Mutating a nanobody against a Gloeocapsa DUF4168 protein

Target, a DUF4168 domain-containing protein from an unclassified Gloeocapsa: MYLRRLCYLTLIASLVTYSISISAQSVDEQQINMYAQAALEIETHRQRAYQEIQTILGKTPPPIVCNQPRSYNSLPAAAEKVAISYCQTSENIVEKSGLTVTEFNQITQKISEDQELERRVQNVIIELQKP

Starting binder, a 124-residue nanobody: QVQLVESGGGLVQAGGSLRLSCAASRRLLIGTSMAWFRQAPGKEREFVAKIEWSGGTTTYGDSVKGRFTISRDKGKNTVYLQMDSLKPEDTAVYYCAASGLFGYFTRPEEFKYWGQGTQVTVSS

Backbone model:
Amino acid sequence: MYLRRLCYLTLIASLVTYSISISAQSVDEQQINMYAQAALEIETHRQRAYQEIQTILGKTPPPIVCNQPRSYNSLPAAAEKVAISYCQTSENIVEKSGLTVTEFNQITQKISEDQELERRVQNVIIELQKP
Amino acid sequence: QVQLVESGGGLVQAGGSLRLSCAASRRLLIGTSMAWFRQAPGKEREFVAKIEWSGGTTTYGDSVKGRFTISRDKGKNTVYLQMDSLKPEDTAVYYCAASGLFGYFTRPEEFKYWGQGTQVTVSS
């Protein structure tokens, strides 16, 4: 459904119809940089946590989704403790980055849906990993 | 956009070995995974193996564990599937797949990019 806006100008009175594309929720460059730095740091902790949980379980862990406790709360107590610690560390990294957890998760979702945004994030990750 | 190109499929006798390759058109990054899936006629696509690109953590489907090995060469931007002790039930089209950034699951819907597939036929 298009929002059409009729605009009247006082000196030149004409009916102008605008089509408005709603894309105002784009991720800006500063947010991309904060996101990429946080995600890169979180990935290091995720790899460590998953290796530790894999050792405890004797098999590959299920996906841990930190805002969904059901993804890890049925694990054996030792593995659940590792998952909780990883999720707390991840939240702290996001908050230190200057993003809220909500903003971080929204950007993650947008990356899955927007190839150009994913490419912009990938380019920042590449730059961050250069010696 | 990542384009994936499989190679190495073919006809092999039971008990034999085959090595599949999948070359990616772009450098793969930390937080991505590469996987192999397979599909036999009339069956659903089955997870075979996954490797996390940066850390190298591997995951295998139960039917291939101990016989198949997934590996990668980061310099060549390529993932491999070494298939040993092949059985007629391993006959399928094998697909290479890649996740988007931070995709860590083994379900097909978590994989953004797919190759066209390569046929593996294991004769008795």

The site is mostly helical. One stretch of the target presents Y35, A39, L40, E43, R46 and Q47, and another presents I111, S112, Q115, E118, V121, Q122, I125 and I126, so both mix hydrophobic and charged groups. Numbering is sequential along each chain and follows no antibody scheme. All structures and binding outcomes here are computed, not measured.

The first design carries L101→A in the binder's CDR3, and honestly, the prediction looks like a step backward. The leucine lies against target E118, V121, Q122 and I125, and its backbone hydrogen bonds to E118. With alanine, the binder cannot be placed reliably. A methyl group is probably too small to cover this partly hydrophobic patch. Leucine stays.

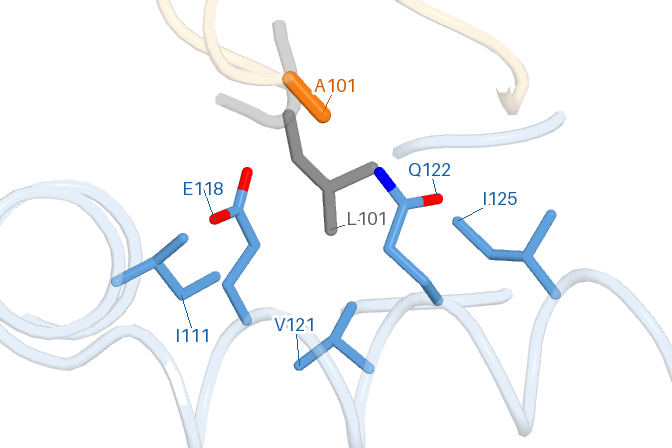
L101→A near target I111, E118, V121, Q122 and I125, with the old side chain gray, the new one orange and target residues blue. In every panel, a dashed line is a polar contact in that particular model; the text follows the consensus of the predictions, so the two can differ.

R26→T in CDR1 has essentially no effect on predicted binding. Neither residue keeps a lasting contact with the target. The binder moves, and its T58 gains a backbone hydrogen bond to target T60, with no evident net benefit. The starting sequence remains the best design so far.

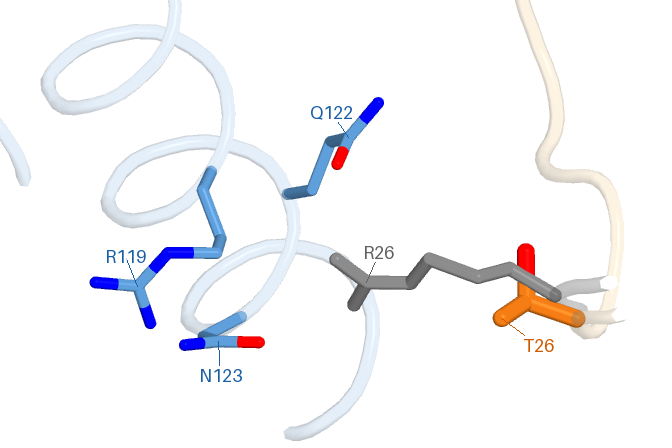
R26→T with target R119, Q122 and N123.

The double mutation G55→W/K112→R in the binder strengthens predicted binding. In CDR2, G55 only grazes target Q47, whereas tryptophan rests against it and hydrogen bonds to target E43. In CDR3, K112 touches target S112 and forms a salt bridge with target E118. Arginine keeps the bridge, lies along target Q115 and E118, and hydrogen bonds to the backbone of target I111 and S112, as its broad guanidinium group is well suited to do. Binder T59 loses contact with target T60. Either mutation could account for the gain, and both are carried forward.

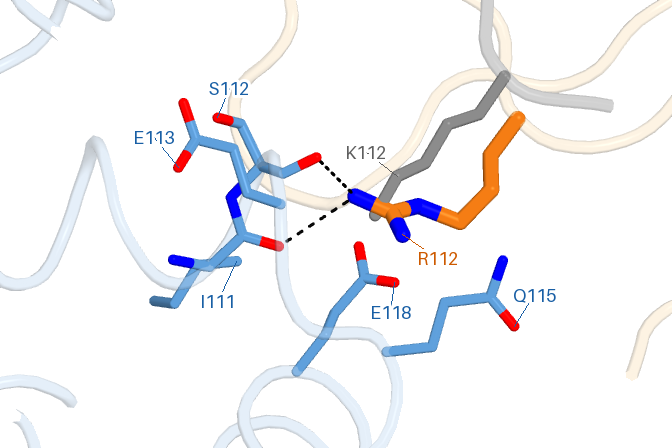
K112→R with target I111, S112, E113, Q115 and E118.

The E52→Q form of the binder is predicted to grip the target far less tightly than the best design so far. This CDR2 glutamate sits near the like charge of target E43 but also forms a salt bridge with target R46. Glutamine is similar in size and neutral, and it yields no dependable binding position. The attraction to R46 seems to matter more than any repulsion from E43, and E52 is retained.

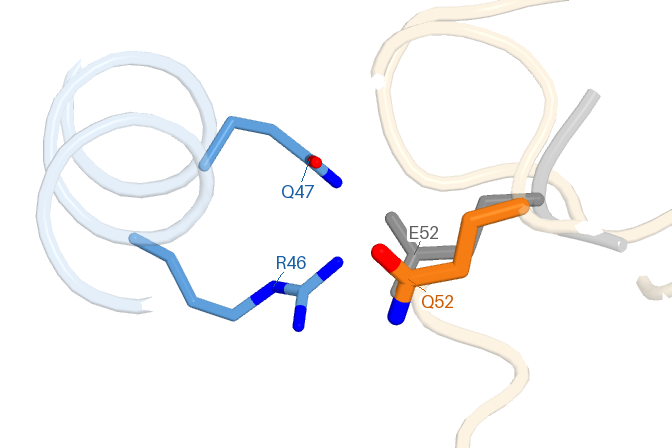
E52→Q with target R46 and Q47.

L101→I is likely a large setback for modelled binding. Leucine's fit against target E118, V121, Q122 and I125 gives way to a complex too uncertain to interpret. Isoleucine is just as large and hydrophobic but branches closer to the backbone, which suggests that shape matters here. The mutation is dropped.

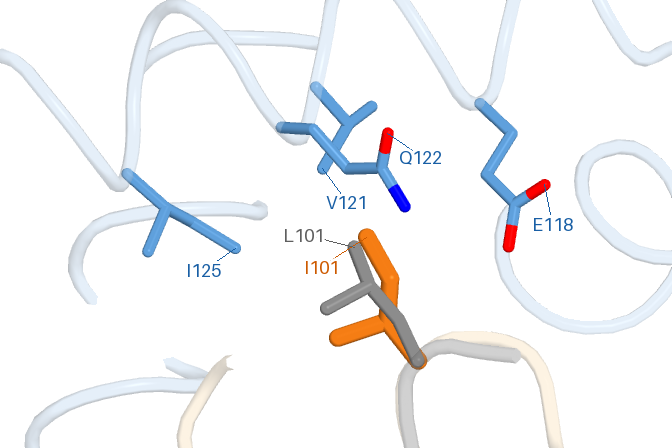
L101→I with target E118, V121, Q122 and I125.

The L29→R mutant looks like a big step backward in the prediction. L29 in CDR1 leans on target Q122 and I126, while the arginine design finds no convincing placement. A charged group may be a poor partner for the nonpolar surface of I126. The binder keeps L29.

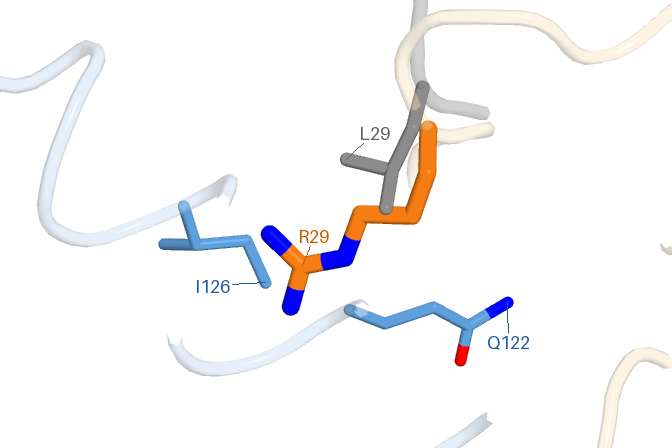
L29→R, laid onto the earlier design's pose, with target Q122 and I126.

L101→I/G103→M greatly weakens predicted binding. I101 keeps the backbone hydrogen bond to target E118 and still meets V121 and Q122, but no longer reaches I125. M103, also in CDR3, touches target S112, where glycine has no stable contact. The binder shifts, so that its E52 hydrogen bonds to target Q47 and its F105 leaves target P63 for C66. Binder W55 loses its hydrogen bond to target E43, and binder R112 stops lying along target E118. Since L101→I fares very poorly alone, it could explain the loss without any contribution from methionine. This design is set aside.

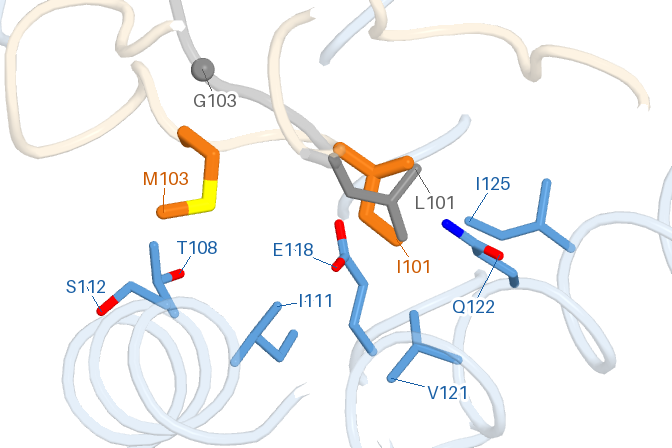
L101→I/G103→M with target T108, I111, S112, E118, V121, Q122 and I125.

The CDR3 mutation L101→M in the binder weakens computed binding. Methionine preserves the backbone hydrogen bond to target E118 and covers V121, Q122 and I125, but gives up the packing against E118. The binder also settles differently. Its W55 gains target Y50 and Q51, its F102 trades target A39 for T108, and both W55 and Y104 lose their hydrogen bonds to target E43. The longer, more flexible side chain may fill the patch at the cost of alignment elsewhere. Leucine stays.

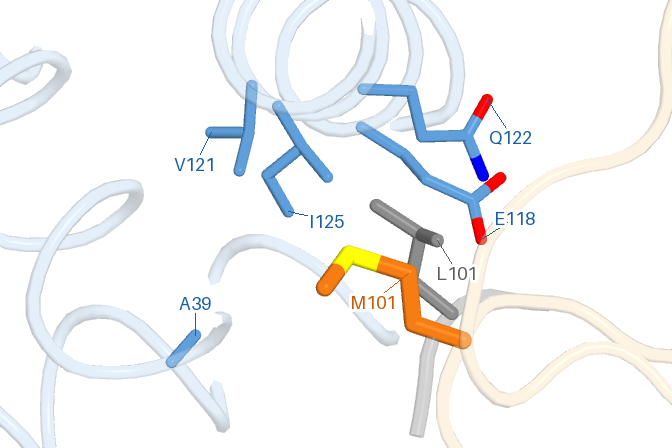
L101→M with target A39, E118, V121, Q122 and I125.

The L29→F form is expected to hold the target much less tightly. Leucine contacts target Q122 and I126, but with phenylalanine no trustworthy arrangement emerges. Hydrophobicity alone is apparently not enough. Phenylalanine and arginine are both larger than leucine, so crowding could explain both results. L29 is unchanged going forward.

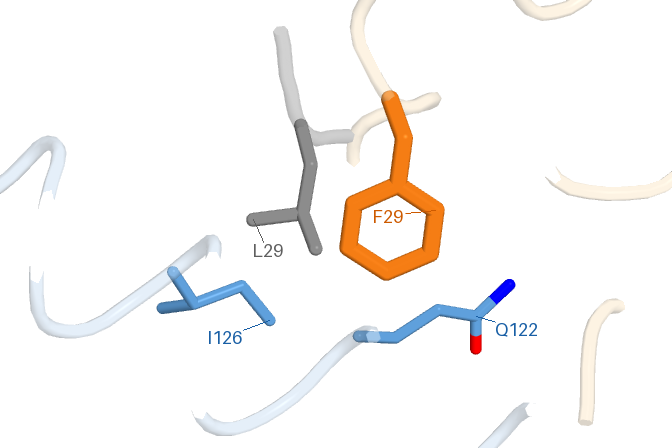
L29→F with target Q122 and I126.

W55→V is predicted to be a major setback. Tryptophan packs against target Q47 and donates a hydrogen bond to target E43, which a valine side chain cannot do. In a repositioned complex, valine meets target R46, Q47 and Y50. Binder S54 now hydrogen bonds to target E43, and binder E52 moves away from that like charge. Binder F102 gains target Y35, while binder F105 loses target P63. The new contacts do not appear to replace the large ring and its hydrogen bond, and W55 is kept.

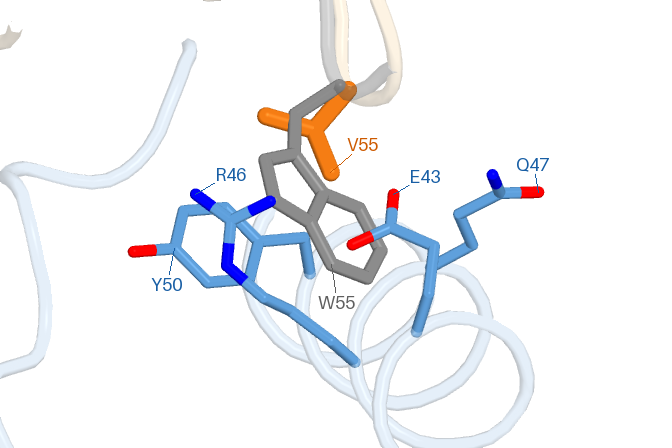
W55→V, with the old binder laid onto the new pose, beside target E43, R46, Q47 and Y50.

Honestly, the F102→M/F105→W mutant looks like a long step backward in modelled binding. Beforehand, these CDR3 residues sit on separate patches, F102 on target A39 and I125, and F105 on target T10 and P63. Afterward, M102 only brushes target Y35 and T108. W105 forms a backbone hydrogen bond with target C66 and lodges among target C66, S90, E91, V101, F104 and N105. The binder moves and picks up contacts with target T44, T60 and N105, but W55 loses its bond to target E43 and R112 its packing on target E118. The new surface may come at the expense of the main site, although the two mutations cannot be judged separately. Neither is kept.

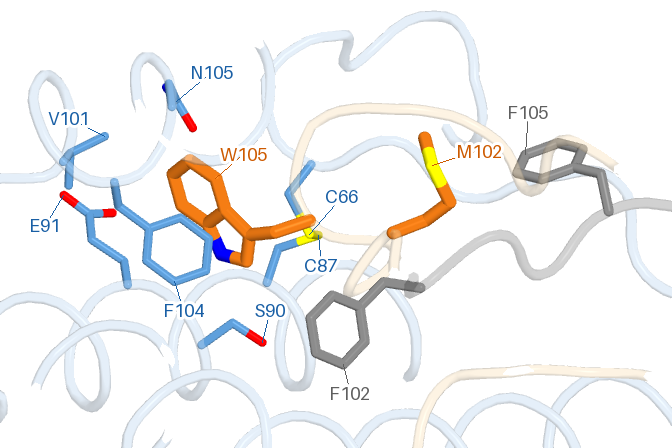
F102→M/F105→W, with the old binder laid onto the new pose, beside target C66, C87, S90, E91, V101, F104 and N105.

R27→I/T57→Q sharply weakens predicted binding. R27 in CDR1 has no persistent target contact, and T57 in CDR2 only skims target Q54, yet the mutant has no well-defined position on the target. The contacts do not explain this result. Both mutations are discarded.

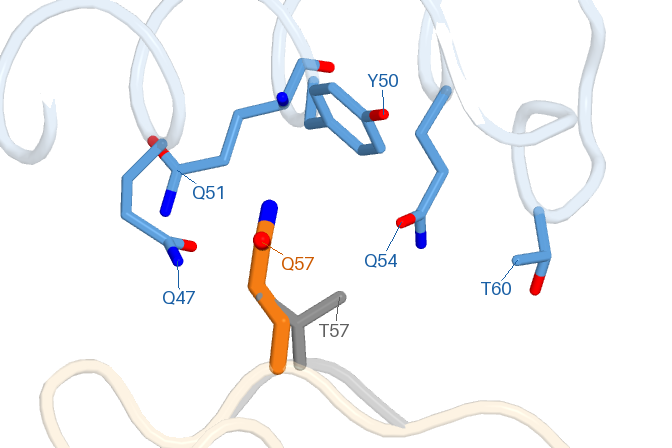
T57→Q with target Q47, Y50, Q51, Q54 and T60.

The CDR3 mutation F105→G in the binder strengthens modelled binding. Phenylalanine touches target T10 and P63, outside the main helical site, while glycine makes no sustained contact. Binder T59 regains target T60, and binder L101 loses target Q122. These small exchanges do not readily explain the gain. Perhaps removing the ring, or adding backbone flexibility, lets the loop sit more comfortably. G105 joins W55 and R112 in the best design so far.

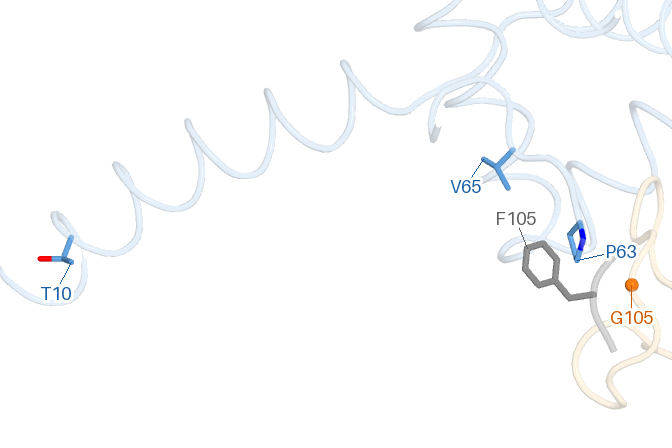
F105→G with target T10, P63 and V65.

The G103→M form of this binder is predicted to grip the target more tightly. Glycine has no regular partner on the target, whereas methionine reaches target S112, and binder Y113 gains a hydrogen bond to target E118. The added side chain plausibly fills open space beside the site. This supports reading L101→I as the liability in the earlier pairing, though that design also still had F105. M103 is carried forward.

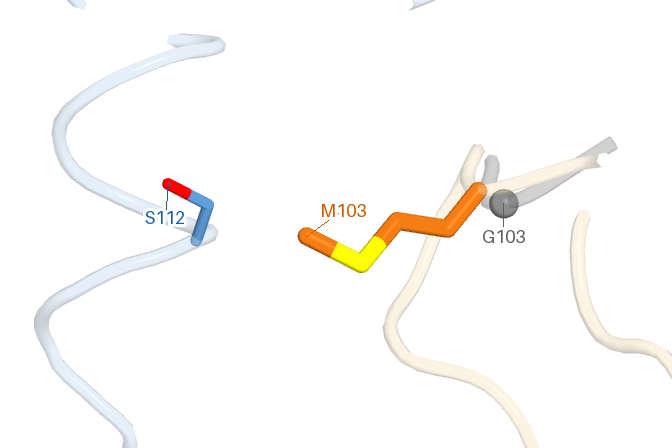
G103→M with target S112.

L101→A/R107→T is likely a severe setback, according to the prediction. A101 keeps its backbone hydrogen bond and contact with target E118 but falls short of V121 and I125. Binder R112 also loses its packing against E118, and binder Y113 its hydrogen bond to it. Neither arginine nor threonine at CDR3 position 107 engages the target consistently. Lost hydrophobic coverage is the likelier cause, since L101→A also fares worse alone, but an effect of R107→T cannot be excluded. Neither is adopted.

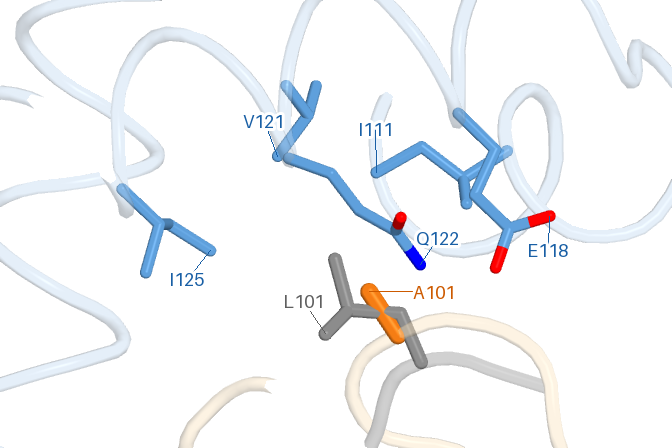
L101→A with target I111, E118, V121, Q122 and I125.

The I30→L mutant looks like a step backward in computed binding. Both versions of this CDR1 residue rest on target L40 and E43, and binder T59 even gains a hydrogen bond to target Y50. The contacts leave the loss unexplained, though isoleucine's branching may fit more closely. I30 stays.

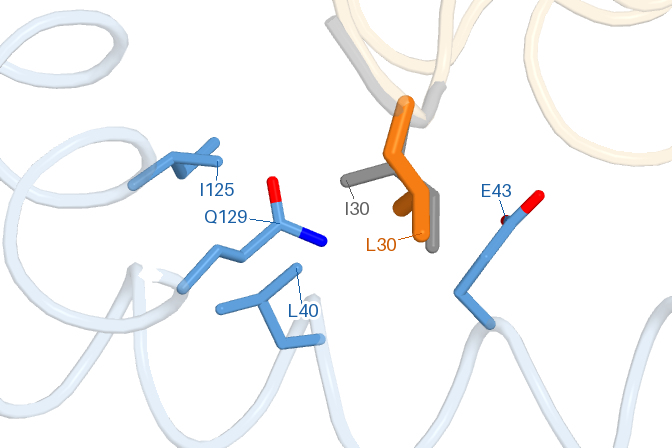
I30→L with target L40, E43, I125 and Q129.

The best design overall carries G55→W/G103→M/F105→G/K112→R. Its predicted binding is far better than that of the starting nanobody, and its interface is modelled with moderate confidence.

Final binder: QVQLVESGGGLVQAGGSLRLSCAASRRLLIGTSMAWFRQAPGKEREFVAKIEWSWGTTTYGDSVKGRFTISRDKGKNTVYLQMDSLKPEDTAVYYCAASGLFMYGTRPEEFRYWGQGTQVTVSS

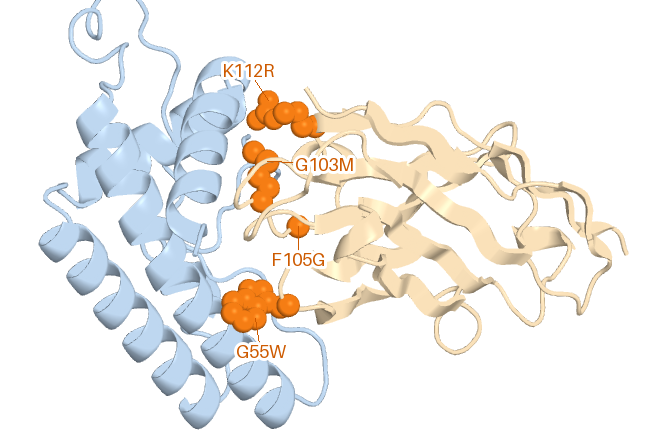
The whole final complex, with the target pale blue, the binder pale orange and the side chains that differ from the start as orange spheres.

The predictions favor a binder that covers the hydrophobic parts of the target's helices with closely matched side chains. The clearest case is leucine at binder position 101, over target V121 and I125, where alanine, isoleucine and methionine all do worse. They also favor leucine at 29, against target Q122 and I126, and isoleucine at 30, against target L40 and E43. Binder F102 supplies an aromatic ring over target Y35, A39 and I125, though it is never mutated alone.

Around that core, the favored design gives the target's charges partners. Binder E52 offers a negative charge to target R46, binder W55 and Y104 hydrogen bond to target E43, and binder R112, Y113 and the L101 backbone engage target E118. Within CDR3, the predictions prefer methionine at 103, reaching target S112, and glycine over phenylalanine at 105. They argue against neutralizing E52, enlarging L29, shrinking W55 to valine, or treating leucine and isoleucine as interchangeable, and they give no support to trading contacts at target E43 and E118 for new ones farther out.